The target is the ribosomal silencing factor RsfS from a Nitrospinota bacterium.

Target sequence: MKKDFTPDQKKQIYACYHALMDKKAEEVLVLDLRGISSVADFFVICHGGSQRQVQAISDNVEQAFRSGGVKDYRVEGRETGTWVLMDFHDIVVHVFYHTARAFYALENLWSDARTLEGREIQAWG

Starting minibinder sequence: MLLKLIEFFSKVPTEEEEPFLYLMTRTYYNMDPEDDEKYFNFFKGIVSPAAKERGLKEELEKATGN

Backbone model:
Amino acid sequence: MKKDFTPDQKKQIYACYHALMDKKAEEVLVLDLRGISSVADFFVICHGGSQRQVQAISDNVEQAFRSGGVKDYRVEGRETGTWVLMDFHDIVVHVFYHTARAFYALENLWSDARTLEGREIQAWG
Amino acid sequence: MLLKLIEFFSKVPTEEEEPFLYLMTRTYYNMDPEDDEKYFNFFKGIVSPAAKERGLKEELEKATGN
Repeated sequence: MKKDFTPDQKKQIYACYHALMDKKAEEVLVLDLRGISSVADFFVICHGGSQRQVQAISDNVEQAFRSGGVKDYRVEGRETGTWVLMDFHDIVVHVFYHTARAFYALENLWSDARTLEGREIQAWG
Repeated sequence: MLLKLIEFFSKVPTEEEEPFLYLMTRTYYNMDPEDDEKYFNFFKGIVSPAAKERGLKEELEKATGN
């Protein structure tokens, strides 16, 4: 229920969201896990319509976090483009091929988490 | 509970399942211990059908104490 964001959180989330939209990621979901889970502060979940698009989205997101100074992050699944997981420490980004998103249904694990609206995020820019 | 599921899954690795194994592992090491069963049940629901398809359902049940 807490909606306050630090300047650094706003900057990182905005940059991530912009990178996703730039590559036309679909059904972008930004989950605020603070106070609900100690696994991460935020999960970002989206999908693409092809494995190549998933890779392109993922590359753009990675570049955005790297440009923001994030180091020593992990990227899993980049080569296949079925599910790319990018662990930026406080923020974990999941870019799925659309059928894999439906299969794993990751958002159900934290269905009690609040989601951030895109227009709210874009206002941080 | 979740640790045993992770150990089971790590013996049957494929490249397409690397994000899944990574996520389970990260979840285990960062979660509140009281949430172990919640995460175990969620992830087992994904692993169990895959194990059955590969003929490994009995191994899964043994490994997780089912």

All structures and effects on binding are computational predictions from a model's assessment of the interface, not measurements.

Trial 1 introduces M31Q/F42I into the starting binder, the initial template. Loop residue M31 grazes target S38 and V39, while F42, in helix 3, rests against target L106 and L109. Predicted binding is greatly reduced. Q31 grazes only S38, I42 keeps only L109, and binder D32 loses its backbone hydrogen bond to S38. Isoleucine may be too short to span both leucines, although the substitutions are not tested separately.

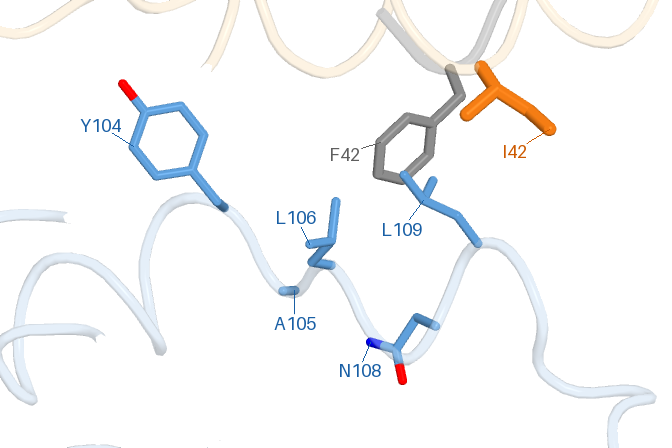
F42I beside target Y104, L106 and L109, with the old side chain gray, the new one orange and target residues blue. Dashes in these pictures mark polar contacts in a single prediction; the description keeps to bonds found in a majority of the models.

Trial 2 tests Y22F/D32Y/K38M. Y22, in helix 2, lies against target R74, E76, L85 and D87 and hydrogen-bonds to D87. Loop residue D32 hydrogen-bonds to target S38, and K38, in helix 3, contacts target L109. The variant is predicted to bind much more weakly and cannot be placed reliably on the target. Removing hydrogen-bonding groups at positions 22 and 32 is a possible cause.

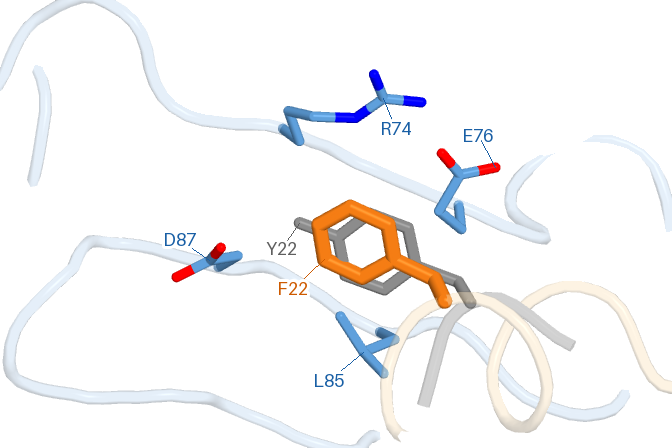
Y22F with target R74, E76, L85 and D87.

Trial 3 makes E16Y/P19I in helix 2. E16 has no stable target contact, whereas P19 sits against target E76, G77, W83 and L85. Predicted binding is sharply reduced. The binding mode is uncertain, but a branched side chain may fit poorly where the compact proline ring lay.

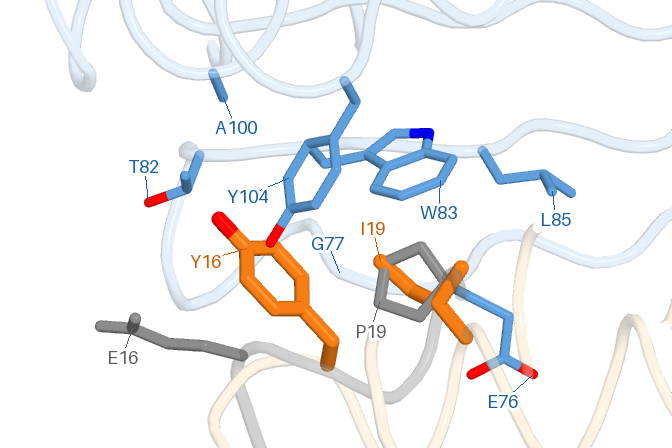
E16Y/P19I near target E76, G77, T82, W83 and L85.

Trial 4 combines L23F/S48L/N66Q. L23, in helix 2, occupies a largely hydrophobic patch formed by target F43, W83, L85, H94 and L106. Neither S48 in helix 3 nor the terminal N66 steadily contacts the target. Predicted binding is improved, and the variant becomes the template. F23 retains the leucine's partners and adds target W110, while binder K38 gains a hydrogen bond to the backbone of target L109. The larger ring plausibly fills this aromatic-rich patch better. L48 and Q66 remain off the interface, though they could contribute indirectly.

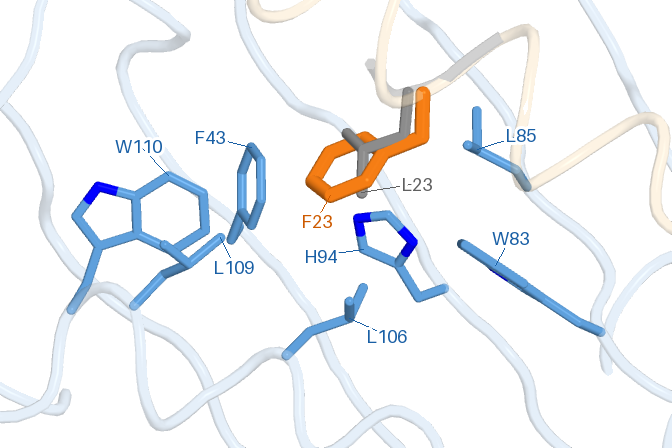
L23F among target F43, W83, L85, H94, L106 and W110.

Trial 5 applies F20Y/T27I/Y39F. In helix 2, F20 contacts target W83 and Y104, and T27 brushes target V39. Binder Y39, in helix 3, hydrogen-bonds to target S37 and W110 and lies against L109. Much weaker binding is predicted, with no dependable model of the complex. Losing the hydroxyl at position 39 or adding one among the aromatics around position 20 could each be costly.

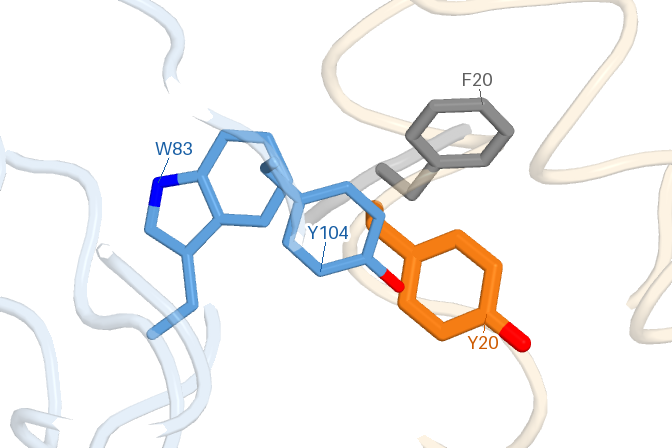
F20Y with target W83 and Y104.

Trial 6 introduces K4E/E18Q. K4, in helix 1, has no regular target partner, and E18, in helix 2, lies near the like-charged target E76. This variant is predicted to bind more tightly and is adopted as the template. Q18 lightly touches E76, E4 makes no stable contact, and binder Y39 loses its hydrogen bond to target W110. Relief of charge repulsion is a likely explanation, although a contribution from K4E cannot be excluded.

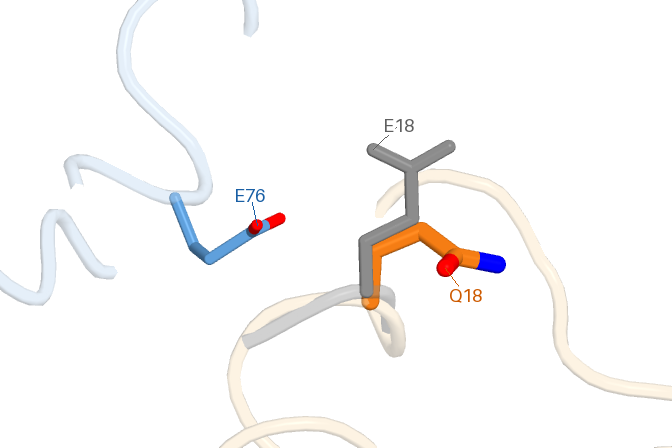
E18Q beside target E76.

Trial 7 makes the single substitution R26K in helix 2. R26 forms a salt bridge with target D87 and hydrogen bonds to the backbone of target V39 and H89. Predicted binding is greatly reduced. K26 keeps the salt bridge and contacts target V39 and V92, but makes neither hydrogen bond. Binder N30 and D32 also lose their backbone bonds to target S38. Charge alone thus seems insufficient: arginine's branched guanidinium group can engage several acceptors that lysine apparently cannot reach together.

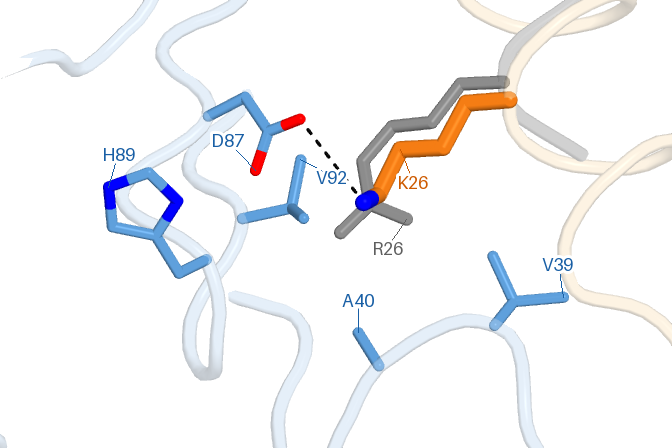
R26K with target V39, A40, D87, H89 and V92.

Trial 8 examines I46H in helix 3, where I46 leans on target F103 and Y104. The variant is predicted to bind more weakly. H46 retains both contacts and adds a hydrogen bond to the Y104 backbone. That bond may not repay the cost of drawing a polar ring out of water and onto an aromatic surface.

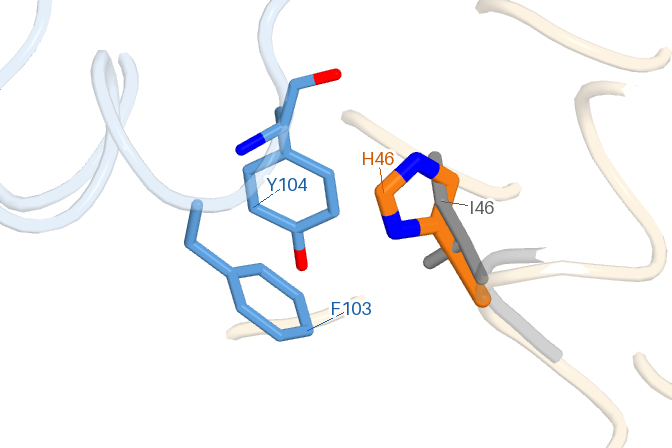
I46H beside target F103 and Y104.

Trial 9 tests F42D, replacing the ring that spans target L106 and L109. A large reduction in predicted binding follows. D42 contacts only L109. Binder F43 gains contact with that leucine, but binder Y39 loses it, I46 leaves target F103, and D32 loses a hydrogen bond to target S38. A short, charged side chain probably suits these leucines poorly and unsettles the neighbouring packing.

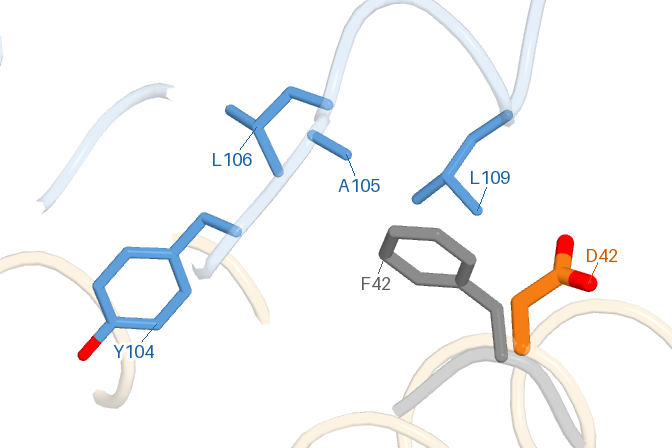
F42D with target Y104, A105, L106 and L109.

Trial 10 combines P19M/T27V/Y39L. P19 contacts target E76, G77 and W83, and T27 skims target V39. Binder Y39 hydrogen-bonds to target S37 and rests on L109 and W110. Predicted binding is strongly reduced. M19 exchanges G77 for target L85, V27 settles against V39, and L39 keeps the packing but not the hydrogen bond. Binder F23 loses W110, and N30 and D32 lose their backbone bonds to target S38. Weaker polar anchoring to this target loop may contribute, but no single substitution can be blamed.

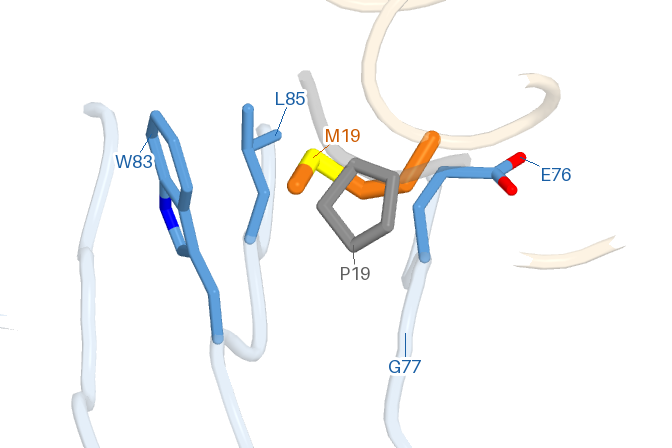
P19M with target E76, G77, W83 and L85.

Trial 11 places P19S/Y22F/F23Y along helix 2. P19 adjoins target E76, G77 and W83, Y22 hydrogen-bonds to target D87, and F23 fills the hydrophobic patch. The variant is predicted to bind far more weakly, and its position on the target is unresolved. Possibly a useful hydroxyl is removed at position 22 while an unsatisfied one is buried at 23, though the serine may also matter.

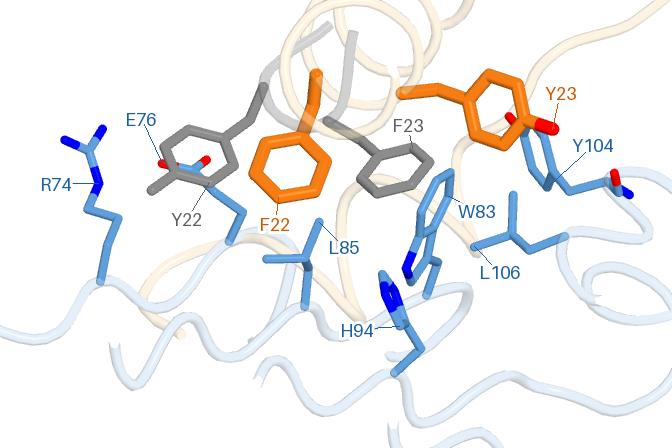
Y22F/F23Y superimposed on the template's pose, with target R74, E76, W83, L85, H94 and L106.

Trial 12 introduces E17K/R26Y/Y39W. E17, in helix 2, only grazes target Y104. R26 links target D87 to the V39 and H89 backbone, and binder Y39 engages target S37, L109 and W110. Predicted binding is greatly reduced, and no reliable contacts can be assigned. Tyrosine cannot reproduce the arginine's salt bridge, and tryptophan may miss S37, so either could be responsible.

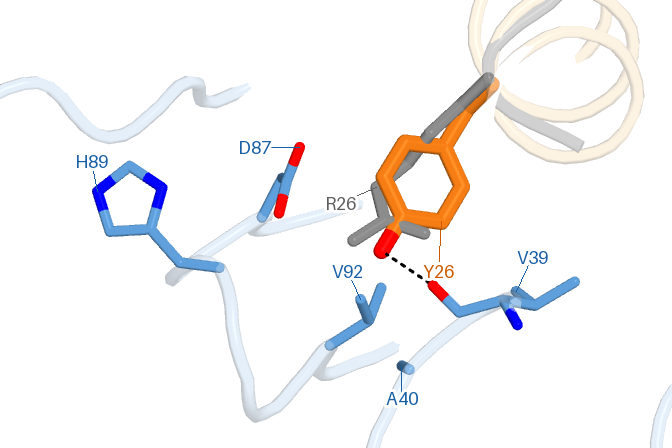
R26Y with target V39, A40, D87, H89 and V92.

Trial 13 tests E17D/P19L/F23V. E17 lies at the edge of target Y104, P19 meets target E76, G77 and W83, and F23 reaches across the hydrophobic patch to target W110. The prediction is for much weaker binding, without a well-defined complex. Valine probably underfills the patch, and leucine may not fit the proline's site, but these effects cannot be separated.

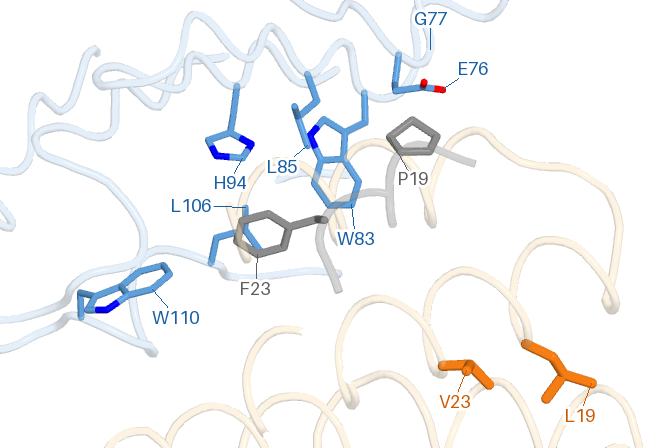
P19L/F23V laid onto the template's pose, with target E76, G77, W83, L85, H94, L106 and W110.

Trial 14 pairs F20P/F23Y. Both phenylalanines touch target W83, with F20 also meeting target Y104 and F23 the rest of the hydrophobic patch. Predicted binding is severely reduced, and the binder's placement is uncertain. A second consecutive proline could distort helix 2 as well as removing an aromatic contact, and the Y23 hydroxyl may be unwelcome in nonpolar surroundings.

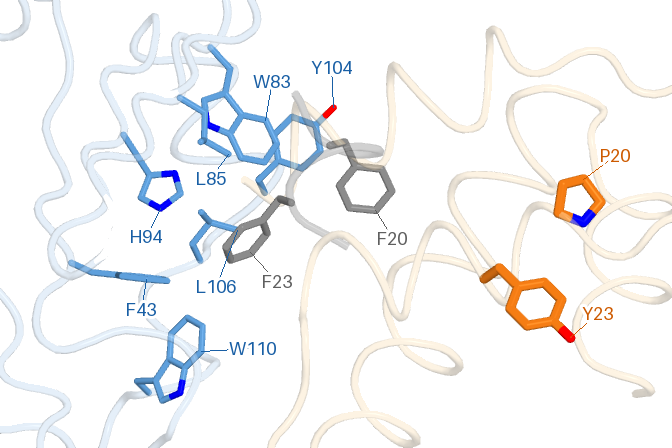
F20P/F23Y overlaid on the template's pose, with target F43, W83, L85, H94, Y104, L106 and W110.

Trial 15 makes F42L, again at the residue contacting target L106 and L109. The variant is predicted to bind much more weakly. L42 reaches only L109, while binder Y39 loses that leucine and I46 loses target F103. Isoleucine, aspartate and leucine all fail to retain L106, which suggests that this position needs the reach of the phenyl ring as well as hydrophobicity.

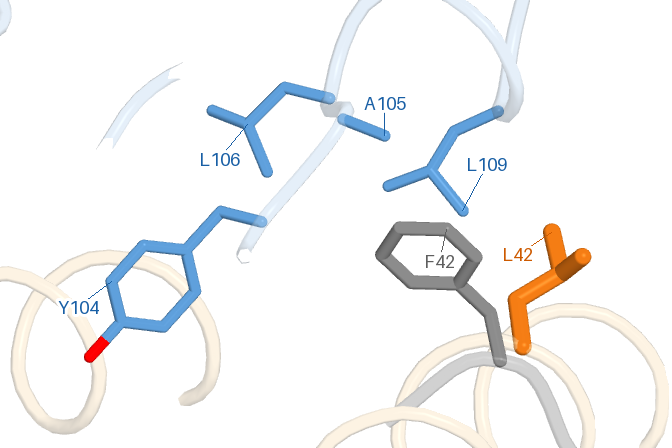
F42L with target Y104, A105, L106 and L109.

Trial 16 examines Y39S alone. The tyrosine hydrogen-bonds to target S37 and lies against target L109 and W110. Predicted binding is sharply reduced, and the model settles on no clear arrangement. Serine retains a hydroxyl but is probably too short to present it to S37 or to cover the nonpolar neighbours.

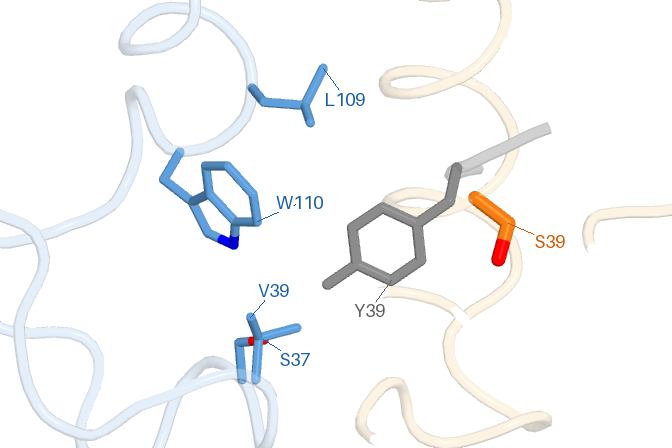
Y39S with target S37, V39, L109 and W110.

Trial 17 combines R26K/I46L. R26 bonds to target D87 and the backbone of V39 and H89, while I46 contacts target F103 and Y104. Far weaker binding is predicted. L46 keeps both aromatic partners. K26 behaves as in trial 7, preserving the salt bridge without the backbone hydrogen bonds, and binder N30 and D32 again lose their backbone bonds to target S38. Given that earlier result, the lysine is probably enough to explain the loss.

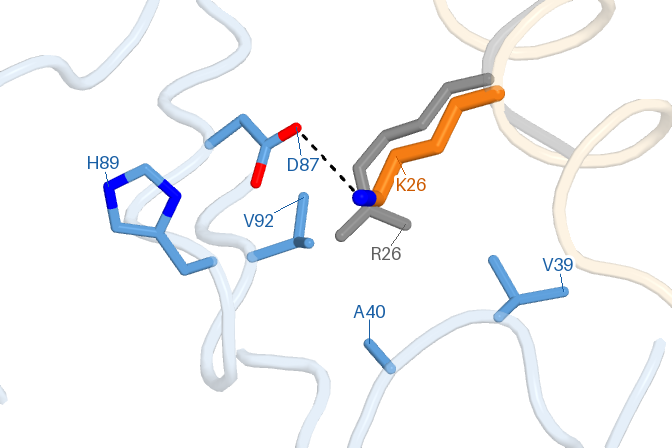
R26K beside target V39, A40, D87, H89 and V92.

Trial 18 introduces A50I in helix 3, where the alanine makes no persistent target contact. Predicted binding is improved, and the substitution is kept. I50 reaches target F103, binder E16 gains contact with target T82, and F42 adds target N108. The larger side chain appears to extend the hydrophobic face of helix 3 by a turn beyond I46.

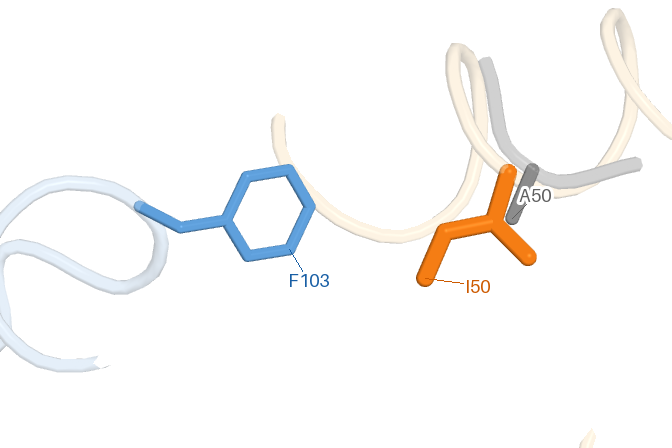
A50I beside target F103.

The best design overall comes from trial 18 and carries K4E/E18Q/L23F/S48L/A50I/N66Q. It is predicted to bind much more tightly than the starting binder, and its interface is modelled with confidence.

Final sequence: MLLELIEFFSKVPTEEEQPFLYFMTRTYYNMDPEDDEKYFNFFKGIVLPIAKERGLKEELEKATGQ

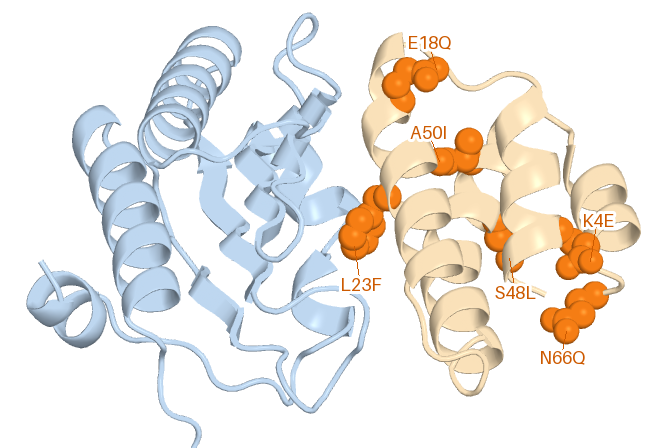
The final complex, with the target pale blue, the binder pale orange and side chains that differ from the start as orange spheres.

Against RsfS, the predictions favor a broad hydrophobic face on helices 2 and 3, bordered by specific polar contacts. On helix 2, they favor phenylalanine at 23 for the patch around target W83, L85, L106 and W110, flanked by a compact P19 and the aromatic F20 and Y22. These four positions are tested only in combinations, so their individual requirements are less certain. On helix 3, they favor F42 across target L106 and L109, and aliphatic side chains at 46 and 50 against target F103.

Among polar contacts, the predictions favor arginine at 26, which reaches both target D87 and the nearby backbone, and tyrosine at 39, which combines packing with a hydrogen bond to target S37. The backbone bonds from binder N30 and D32 to target S38 also appear worth preserving, and a neutral residue at 18 seems preferable to an acid beside target E76. The predictions disfavor smaller side chains at 39 and 42, polar or charged ones at 42 and 46, and even conservative substitutions such as R26K and F42L, which keep charge or hydrophobicity but lose particular contacts.